# Nanobody replacements against an Enterocloster DUF6711 family protein

Target, a DUF6711 family protein from Enterocloster: MQKDYRGYLVMFGSHQLPNSFLTRYASIPDQRIEKKAWRDNTEALQRVTSPNYKTTLNLEIRPLTQREKDLWNSIKADGILDETQRKYSVTYWNLDTCVYGTGEFYVPDTEYAVSHIYDNETGDMQYEAFTLEMIQY

Starting nanobody, numbered sequentially along the chain: QVQLQESGGGLVQAGGSLRLSCAASGSVFSDDIMGWYRQAPGKQREFVAISYLTHALYAGSVKGRFTISRDNAKNTVYLQMNSLEPEDTAVYYCNVHRDLRDYWGQGTQVTVSA

Predicted structure:
């Protein structure tokens, strides 16, 4: 039993993303960025790496109803730190260490698609699945 | 099956307050998406507030003025509306979304006079 797990994989700002929205949660946590590498004159591998580890998160979101899209929009908006940079405060379950991490993430523009329009007057729509690749600043 | 009944709407002067209630005819669960939506004449229905788990989420136009709360023991969700403005005039609808299904109330009219 993971005693540090709190029942969510991702939180924007102070609001949990429902796990039921995710068809996939994947990450490359704490990446060791290699600045250069070479073989010395004994053919031993030498590497210089950054001390600043960075995480990438990949989310796949299942198709959403209009009410679920309203919730998604509201949760994501709570995480905004800088609209121009698309910088978000994100708390995530680190799949390597099995504890939570927190960071500032670049969340690229998302393509949304509508699969069905239930009611033109209310704007009730069904949204297609979409993905997010979130890159730690 | 969930049946919803709103109450607490009415006429109020700008700057005033109202408290809307929505009683559900069955048990509500913390992971139900419960919320308030509103529709002004000639406009589409718009999001106002959502209660999900322990979270309360708001449209930007009402943040800081409106408060959603829920009492799961009473199967009731509330919307406290403070600092009301004429632009808040609308029919307010309660919604419960569960298992990809929507349950809506009949709506309650809120009118804010200048």
């Amino acid at each position: 039993m993971q005693k540090d797990y709190r029942g969510y994989l991702v939180m924007f700002g102070s609001h949990q993303l429902p796990n039921s929205f995710l068809t996939r949660y994947a990450s490359i946590p704490d990446q060791r960025i290699e600045k250069k590498a070479w073989r010395d004159n004994t053919e031993a591998l030498q590497r210089v790496t950054s001390p600043n580890y960075k995480t990438t998160l990949n989310l796949e979101i299942r198709p959403l109803t209009q009410r679920e899209k309203d919730l998604w929009n509201s949760i994501k908006a709570d995480g905004i730190l800088d609209e121009t940079q698309r910088k978000y405060s994100v708390t995530y379950w680190n799949l390597d260490t099995c504890v939570y991490g927190t960071g500032e993430f670049y969340v690229p523009d998302t393509e949304y698609a509508v699969s069905h329009i239930y009611d033109n007057e209310t704007g009730d729509m069904q949204y297609e699945a979409f993905t997010l690749e979130m890159i730690q600043y | 099956q969930v049946q919803l009944q709103e109450s607490g709407g009415g006429l109020v002067q700008a700057g005033g307050s109202l408290r809307l209630s929505c009683a559900a005819s069955g048990s509500v669960f913390s992971d139900d998406i419960m919320g308030w939506y509103r529709q002004a004449p000639g406009k589409q229905r718009e999001f106002v507030a959502i209660s999900y788990l322990t979270h309360a989420l708001y449209a930007g136009s009402v943040k800081g003025r409106f408060t959603i709360s829920r009492d799961n023991a009473k199967n009731t969700v509330y919307l406290q509306m403070n600092s009301l403005e004429p632009e808040d005039t609308a029919v307010y609808y309660c919604n419960v979304h569960r298992d990809l299904r929507d349950y809506w109330g009949q709506g309650t009219q809120v009118t804010v006079s200048a």

All structures and effects here come from comparing computed predictions, not from measurement.

## CDR3 beside the target's Thr65 and Arg67

The binder's Leu100 rests against target Thr65. If we change leucine 100 to serine, is the binder predicted to hold on any differently?

Result: Yes, its predicted hold is far weaker, and the starting design remains the baseline. No reliable binding pose emerges, so the contacts cannot tell us why.

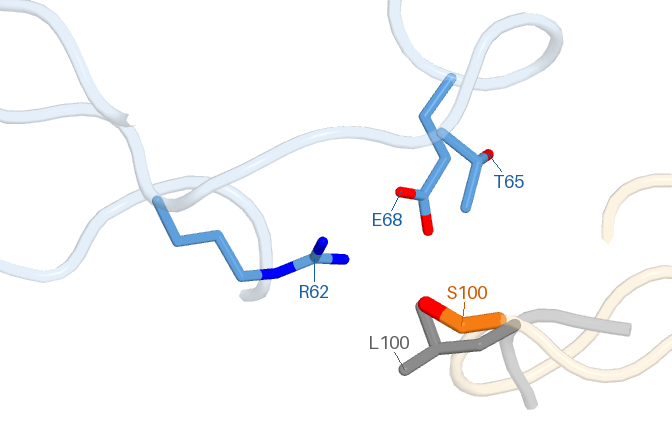
Leucine 100 to serine, with the old side chain gray, the new one orange, and target Arg62, Thr65 and Glu68 blue. Only one of the repeated predictions is pictured each time, with dashes for its possible hydrogen bonds; the description keeps to bonds found in a majority of the models.

The binder's Asn95 lies against target Arg67. Does changing asparagine 95 to tyrosine cost any predicted binding?

Result: Yes, a great deal, and the baseline stands. The mutant cannot be placed with confidence; a bulky ring may not fit beside Arg67.

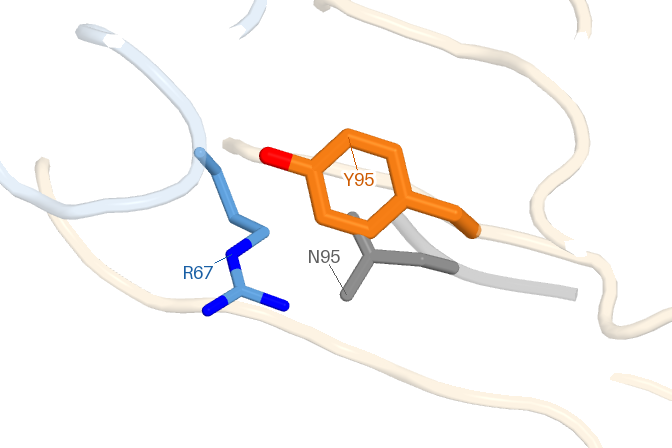
Asparagine 95 to tyrosine, beside target Arg67.

## CDR2 between the target's His15 and Ser74

The binder's His55 touches target His15 and hydrogen-bonds to the backbone of target Gln16. What is changing histidine 55 to leucine likely to do to binding?

Result: Likely diminish it sharply, so His55 stays. The pose becomes uncertain. Leucine's side chain cannot hydrogen-bond, which suggests this site needs a polar group.

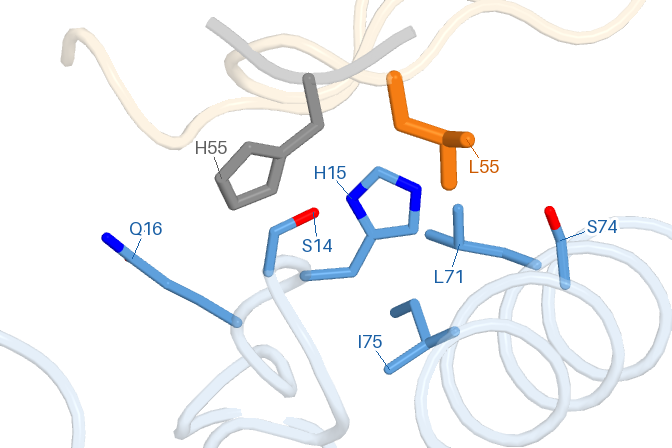
Histidine 55 to leucine, near target His15, Gln16 and Ser74.

The binder's Ile50 sits against Asp70 and Leu71 on a target helix. If we swap isoleucine 50 to tyrosine, does the modelled grip change?

Result: Yes, the modelled grip is much poorer, and the replacement is dropped. With no dependable pose, crowding against the helix is only a plausible explanation.

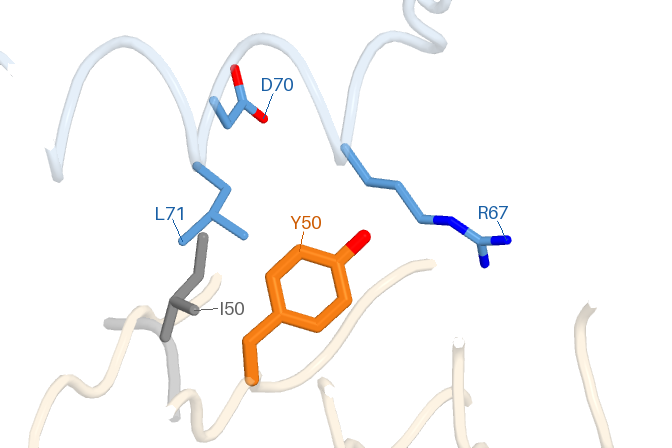
Isoleucine 50 to tyrosine, facing target Arg67, Asp70 and Leu71.

The binder's Leu57 contacts target His15 and Ser74. Does changing leucine 57 to alanine cost anything in predicted binding?

Result: No, predicted binding improves, and this mutant becomes the baseline. Ala57 still touches Ser74 but no longer reaches His15. The smaller side chain may let CDR2 settle more comfortably against these polar residues.

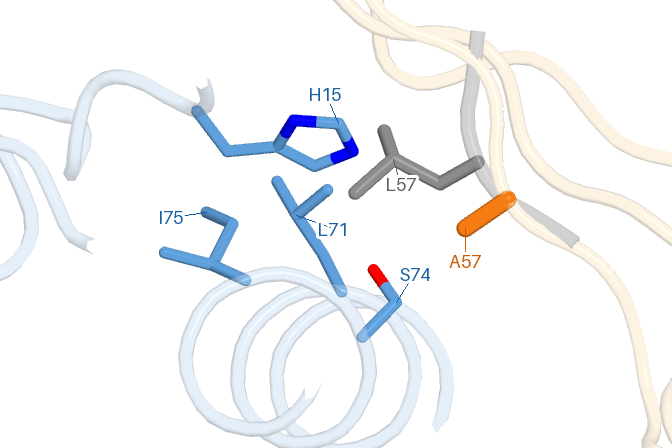
Leucine 57 to alanine, near target His15, Leu71, Ser74 and Ile75.

In the new baseline, the backbone of binder Ala56 hydrogen-bonds to target His15. What is changing alanine 56 to proline likely to do to binding?

Result: Likely reduce it greatly, so Ala56 is kept. No convincing pose is found. Proline lacks a backbone NH and restricts the chain's shape, either of which could disrupt that hydrogen bond.

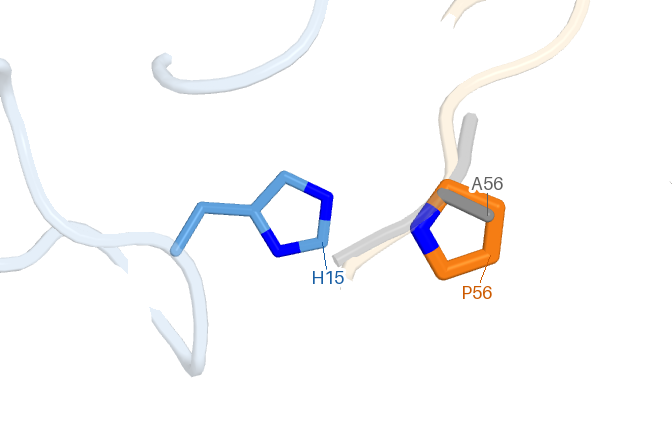
Alanine 56 to proline, laid onto the earlier design's pose beside target His15.

## CDR3 among the target's charged residues

The binder's Leu100 still leans on target Thr65. If we change leucine 100 to arginine, is the binder expected to hold on differently?

Result: Yes, it is expected to hold better, and Arg100 joins Ala57 in the baseline. It touches target Thr65 and Arg62, hydrogen-bonds to the Pro63 backbone and forms a salt bridge with Glu68, despite Arg62's nearby positive charge. This polar patch may suit arginine better than leucine, though that does not show that any of the new contacts is needed.

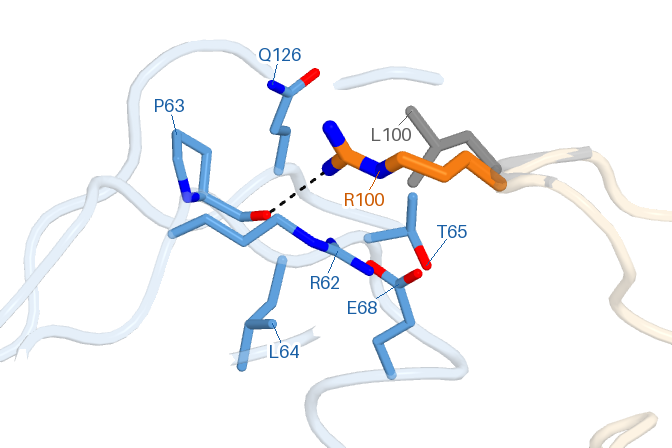
Leucine 100 to arginine, near target Arg62, Pro63, Thr65 and Glu68.

The binder's Asn95 remains against the positively charged target Arg67. Does changing asparagine 95 to glutamate cost any predicted binding?

Result: Yes, the predicted loss is large, and Asn95 stays. Glu95 touches Arg67 without forming a salt bridge. Binder His97 gains a hydrogen bond to target Glu68, while binder Arg100 loses its packing against target Arg62. Taken with the tyrosine mutant, this suggests a site with little room for anything larger than asparagine.

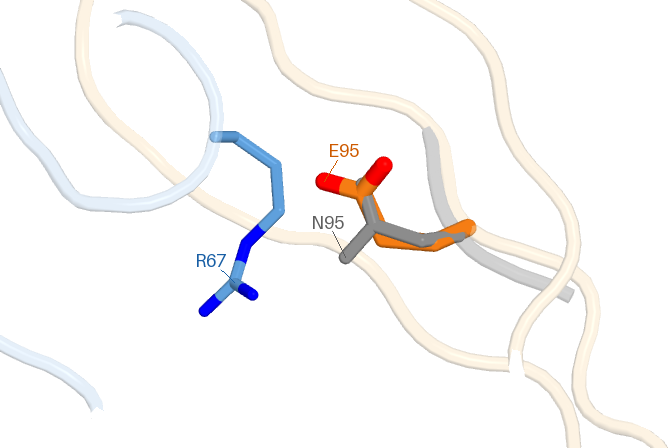
Asparagine 95 to glutamate, beside target Arg67.

The binder's Asp102 forms a salt bridge with target Arg67 and lies near the like-charged target Asp124. What is changing aspartate 102 to tryptophan likely to do to binding?

Result: Likely weaken it severely, leaving the baseline unchanged. The mutant has no trustworthy pose. Tryptophan removes the charge pairing and adds bulk, and either could be responsible.

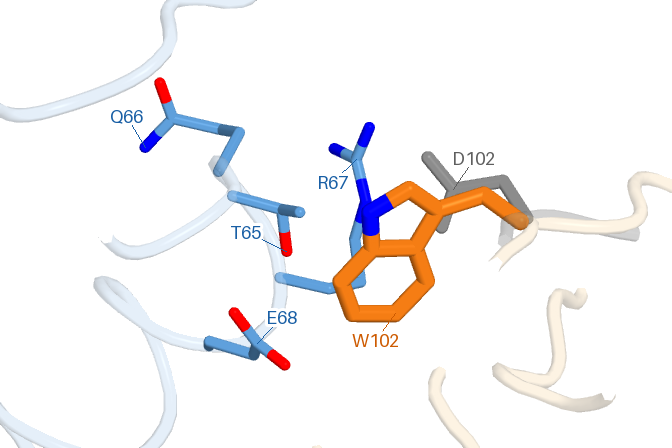
Aspartate 102 to tryptophan, laid onto the earlier design's pose near target Thr65, Gln66, Arg67 and Glu68.

## The CDRs along the target's helix and flanking loops

In the current baseline, binder His55 hydrogen-bonds to target His15 and Ser74 and also touches Ile75. If we swap histidine 55 to glutamine, does the predicted hold change?

Result: Yes, the predicted hold is stronger, and Gln55 enters the baseline. It lies against target His15 and Gln16 and hydrogen-bonds to the Gln16 backbone, as histidine did in the starting design. A flexible amide may reach that backbone more easily than a rigid ring.

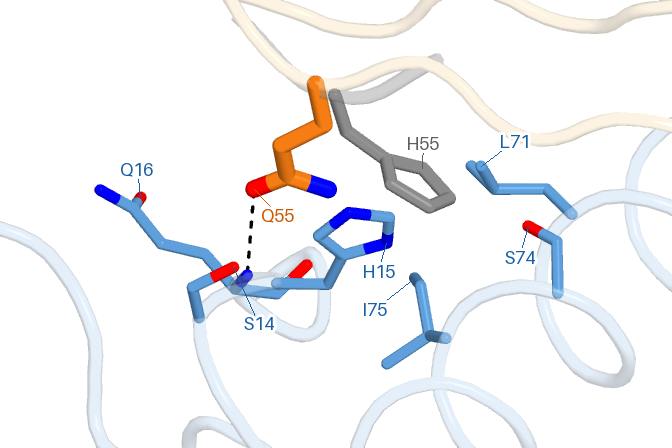
Histidine 55 to glutamine, near target His15, Gln16, Ser74 and Ile75.

In CDR1, binder Ile33 nestles against target Glu68 and Leu71. Does changing isoleucine 33 to asparagine cost any modelled binding?

Result: Yes, modelled binding falls, so Ile33 is retained. Asn33 only grazes Leu71. The binder's framework contacts also shift: Tyr37 and Phe47 gain packing on the target helix, while Gln44 loses its hydrogen bonds to the target's Glu121 and Gly123 backbone and Arg45 leaves target Thr122. Losing nonpolar contact with Leu71 may change how the whole binder sits.

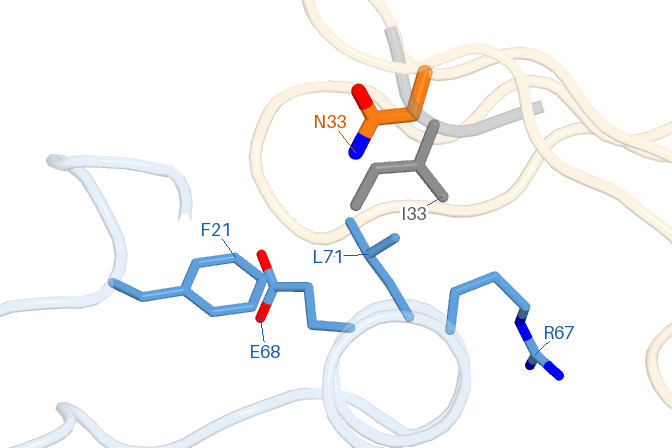
Isoleucine 33 to asparagine, near target Phe21, Arg67, Glu68 and Leu71.

The binder's Arg100 touches target Arg62 and Thr65, hydrogen-bonds to the Pro63 backbone and pairs with Glu68. What is changing arginine 100 to glutamine likely to do to binding?

Result: Likely little or nothing, and the baseline keeps Arg100. Gln100 still contacts Arg62 and Thr65. The salt bridge and hydrogen bond appear dispensable, or their loss may be offset by removing the repulsion from Arg62.

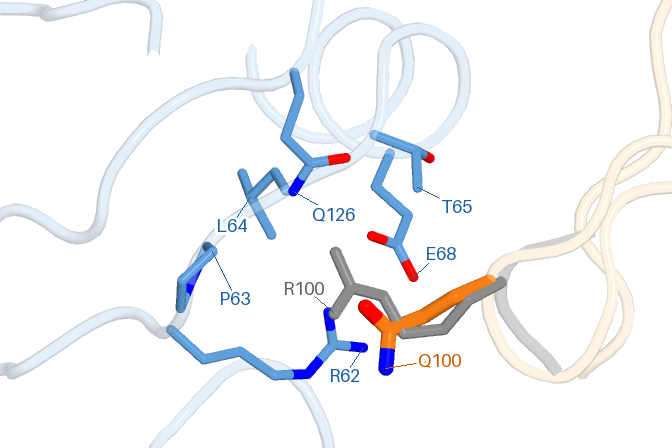
Arginine 100 to glutamine, near target Arg62, Pro63, Thr65 and Glu68.

The binder's Tyr52 lies against target Pro18 and Leu71. If we change tyrosine 52 to tryptophan, is the binder predicted to hold on differently?

Result: Yes, it is predicted to hold far less well, and Tyr52 stays. Trp52 keeps those contacts, reaches target His15 and Ile75, and hydrogen-bonds to the Gln16 backbone. Elsewhere, some packing is gained, but binder Ile33 loses target Glu68, binder Ile50 loses target Asp70, and binder Gln44 loses its bond to the target's Gly123 backbone. The larger ring may gain local contact by pushing the rest of the interface out of position.

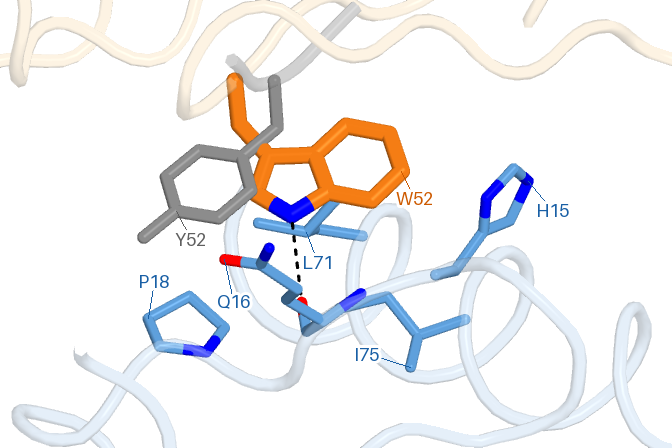
Tyrosine 52 to tryptophan, among target His15, Gln16, Pro18, Leu71 and Ile75.

The binder's Gln55 touches target His15 and Gln16 and hydrogen-bonds to the latter's backbone. Does changing glutamine 55 to leucine cost any predicted binding?

Result: Yes, predicted binding drops, and Gln55 is kept. Leu55 contacts target His15, Ser74 and Ile75 but makes no hydrogen bond. Leucine has now trailed both histidine and glutamine here, supporting a preference for a hydrogen-bonding side chain.

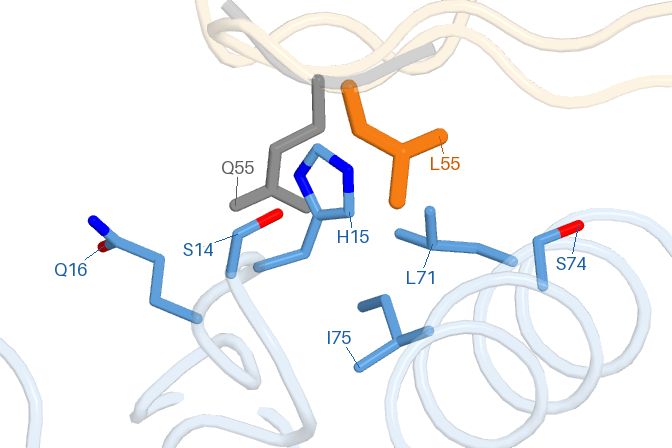
Glutamine 55 to leucine, near target His15, Gln16, Ser74 and Ile75.

The binder's Arg100 retains its contacts with target Arg62, Pro63, Thr65 and Glu68. What is changing arginine 100 to glycine likely to do to binding?

Result: Likely very little, so the baseline stands. Gly100 only brushes target Thr65 and Glu68, and binder Gln44 loses its bond to the target's Gly123 backbone. Neither length nor charge seems essential at position 100 in this baseline. The contacts do not explain why serine fared so poorly, although it was tried in the starting design.

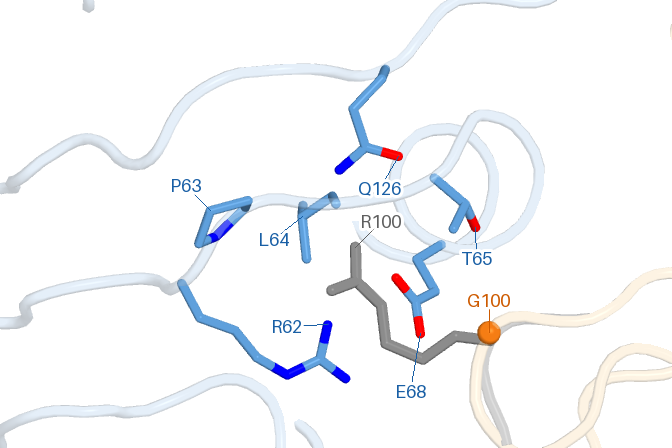
Arginine 100 to glycine, near target Arg62, Pro63, Thr65 and Glu68.

## The whole interface

The best design carries leucine 57 to alanine, leucine 100 to arginine and histidine 55 to glutamine. It has a confidently modelled interface and is predicted to bind far better than the start.

Final nanobody: QVQLQESGGGLVQAGGSLRLSCAASGSVFSDDIMGWYRQAPGKQREFVAISYLTQAAYAGSVKGRFTISRDNAKNTVYLQMNSLEPEDTAVYYCNVHRDRRDYWGQGTQVTVSA

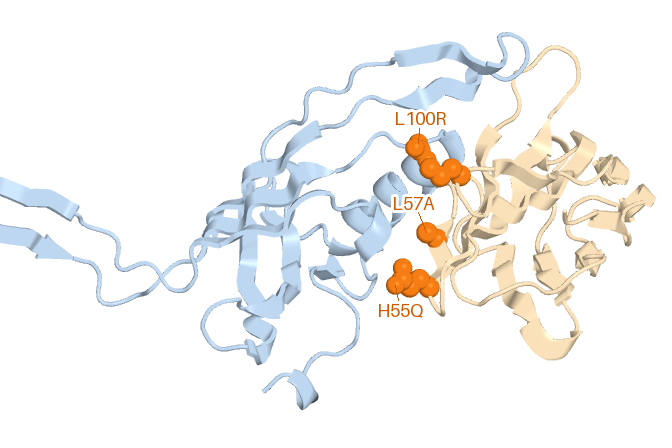
The final complex, with the target pale blue, the binder pale orange and the side chains that differ from the start as orange spheres.

Around target Leu71, the predictions favor nonpolar and aromatic packing from binder Ile33, Ile50 and Tyr52. Beside target Arg67, they favor a compact, neutral Asn95 and an acidic Asp102. Near target His15, Gln16 and Ser74, they favor a hydrogen-bonding side chain at binder position 55, glutamine being the best tried, followed by alanines at 56 and 57.

Binder position 100 is more permissive: arginine is predicted to beat leucine, but glutamine and glycine do about as well as arginine. Binder Tyr37, Gln44, Arg45, Leu53, His97 and Trp104 also contact the target, though their preferences are untested.

The predictions argue against larger rings at binder positions 50, 52, 95 and 102, and against asparagine at 33, leucine at 55, proline at 56, glutamate at 95 and serine at 100.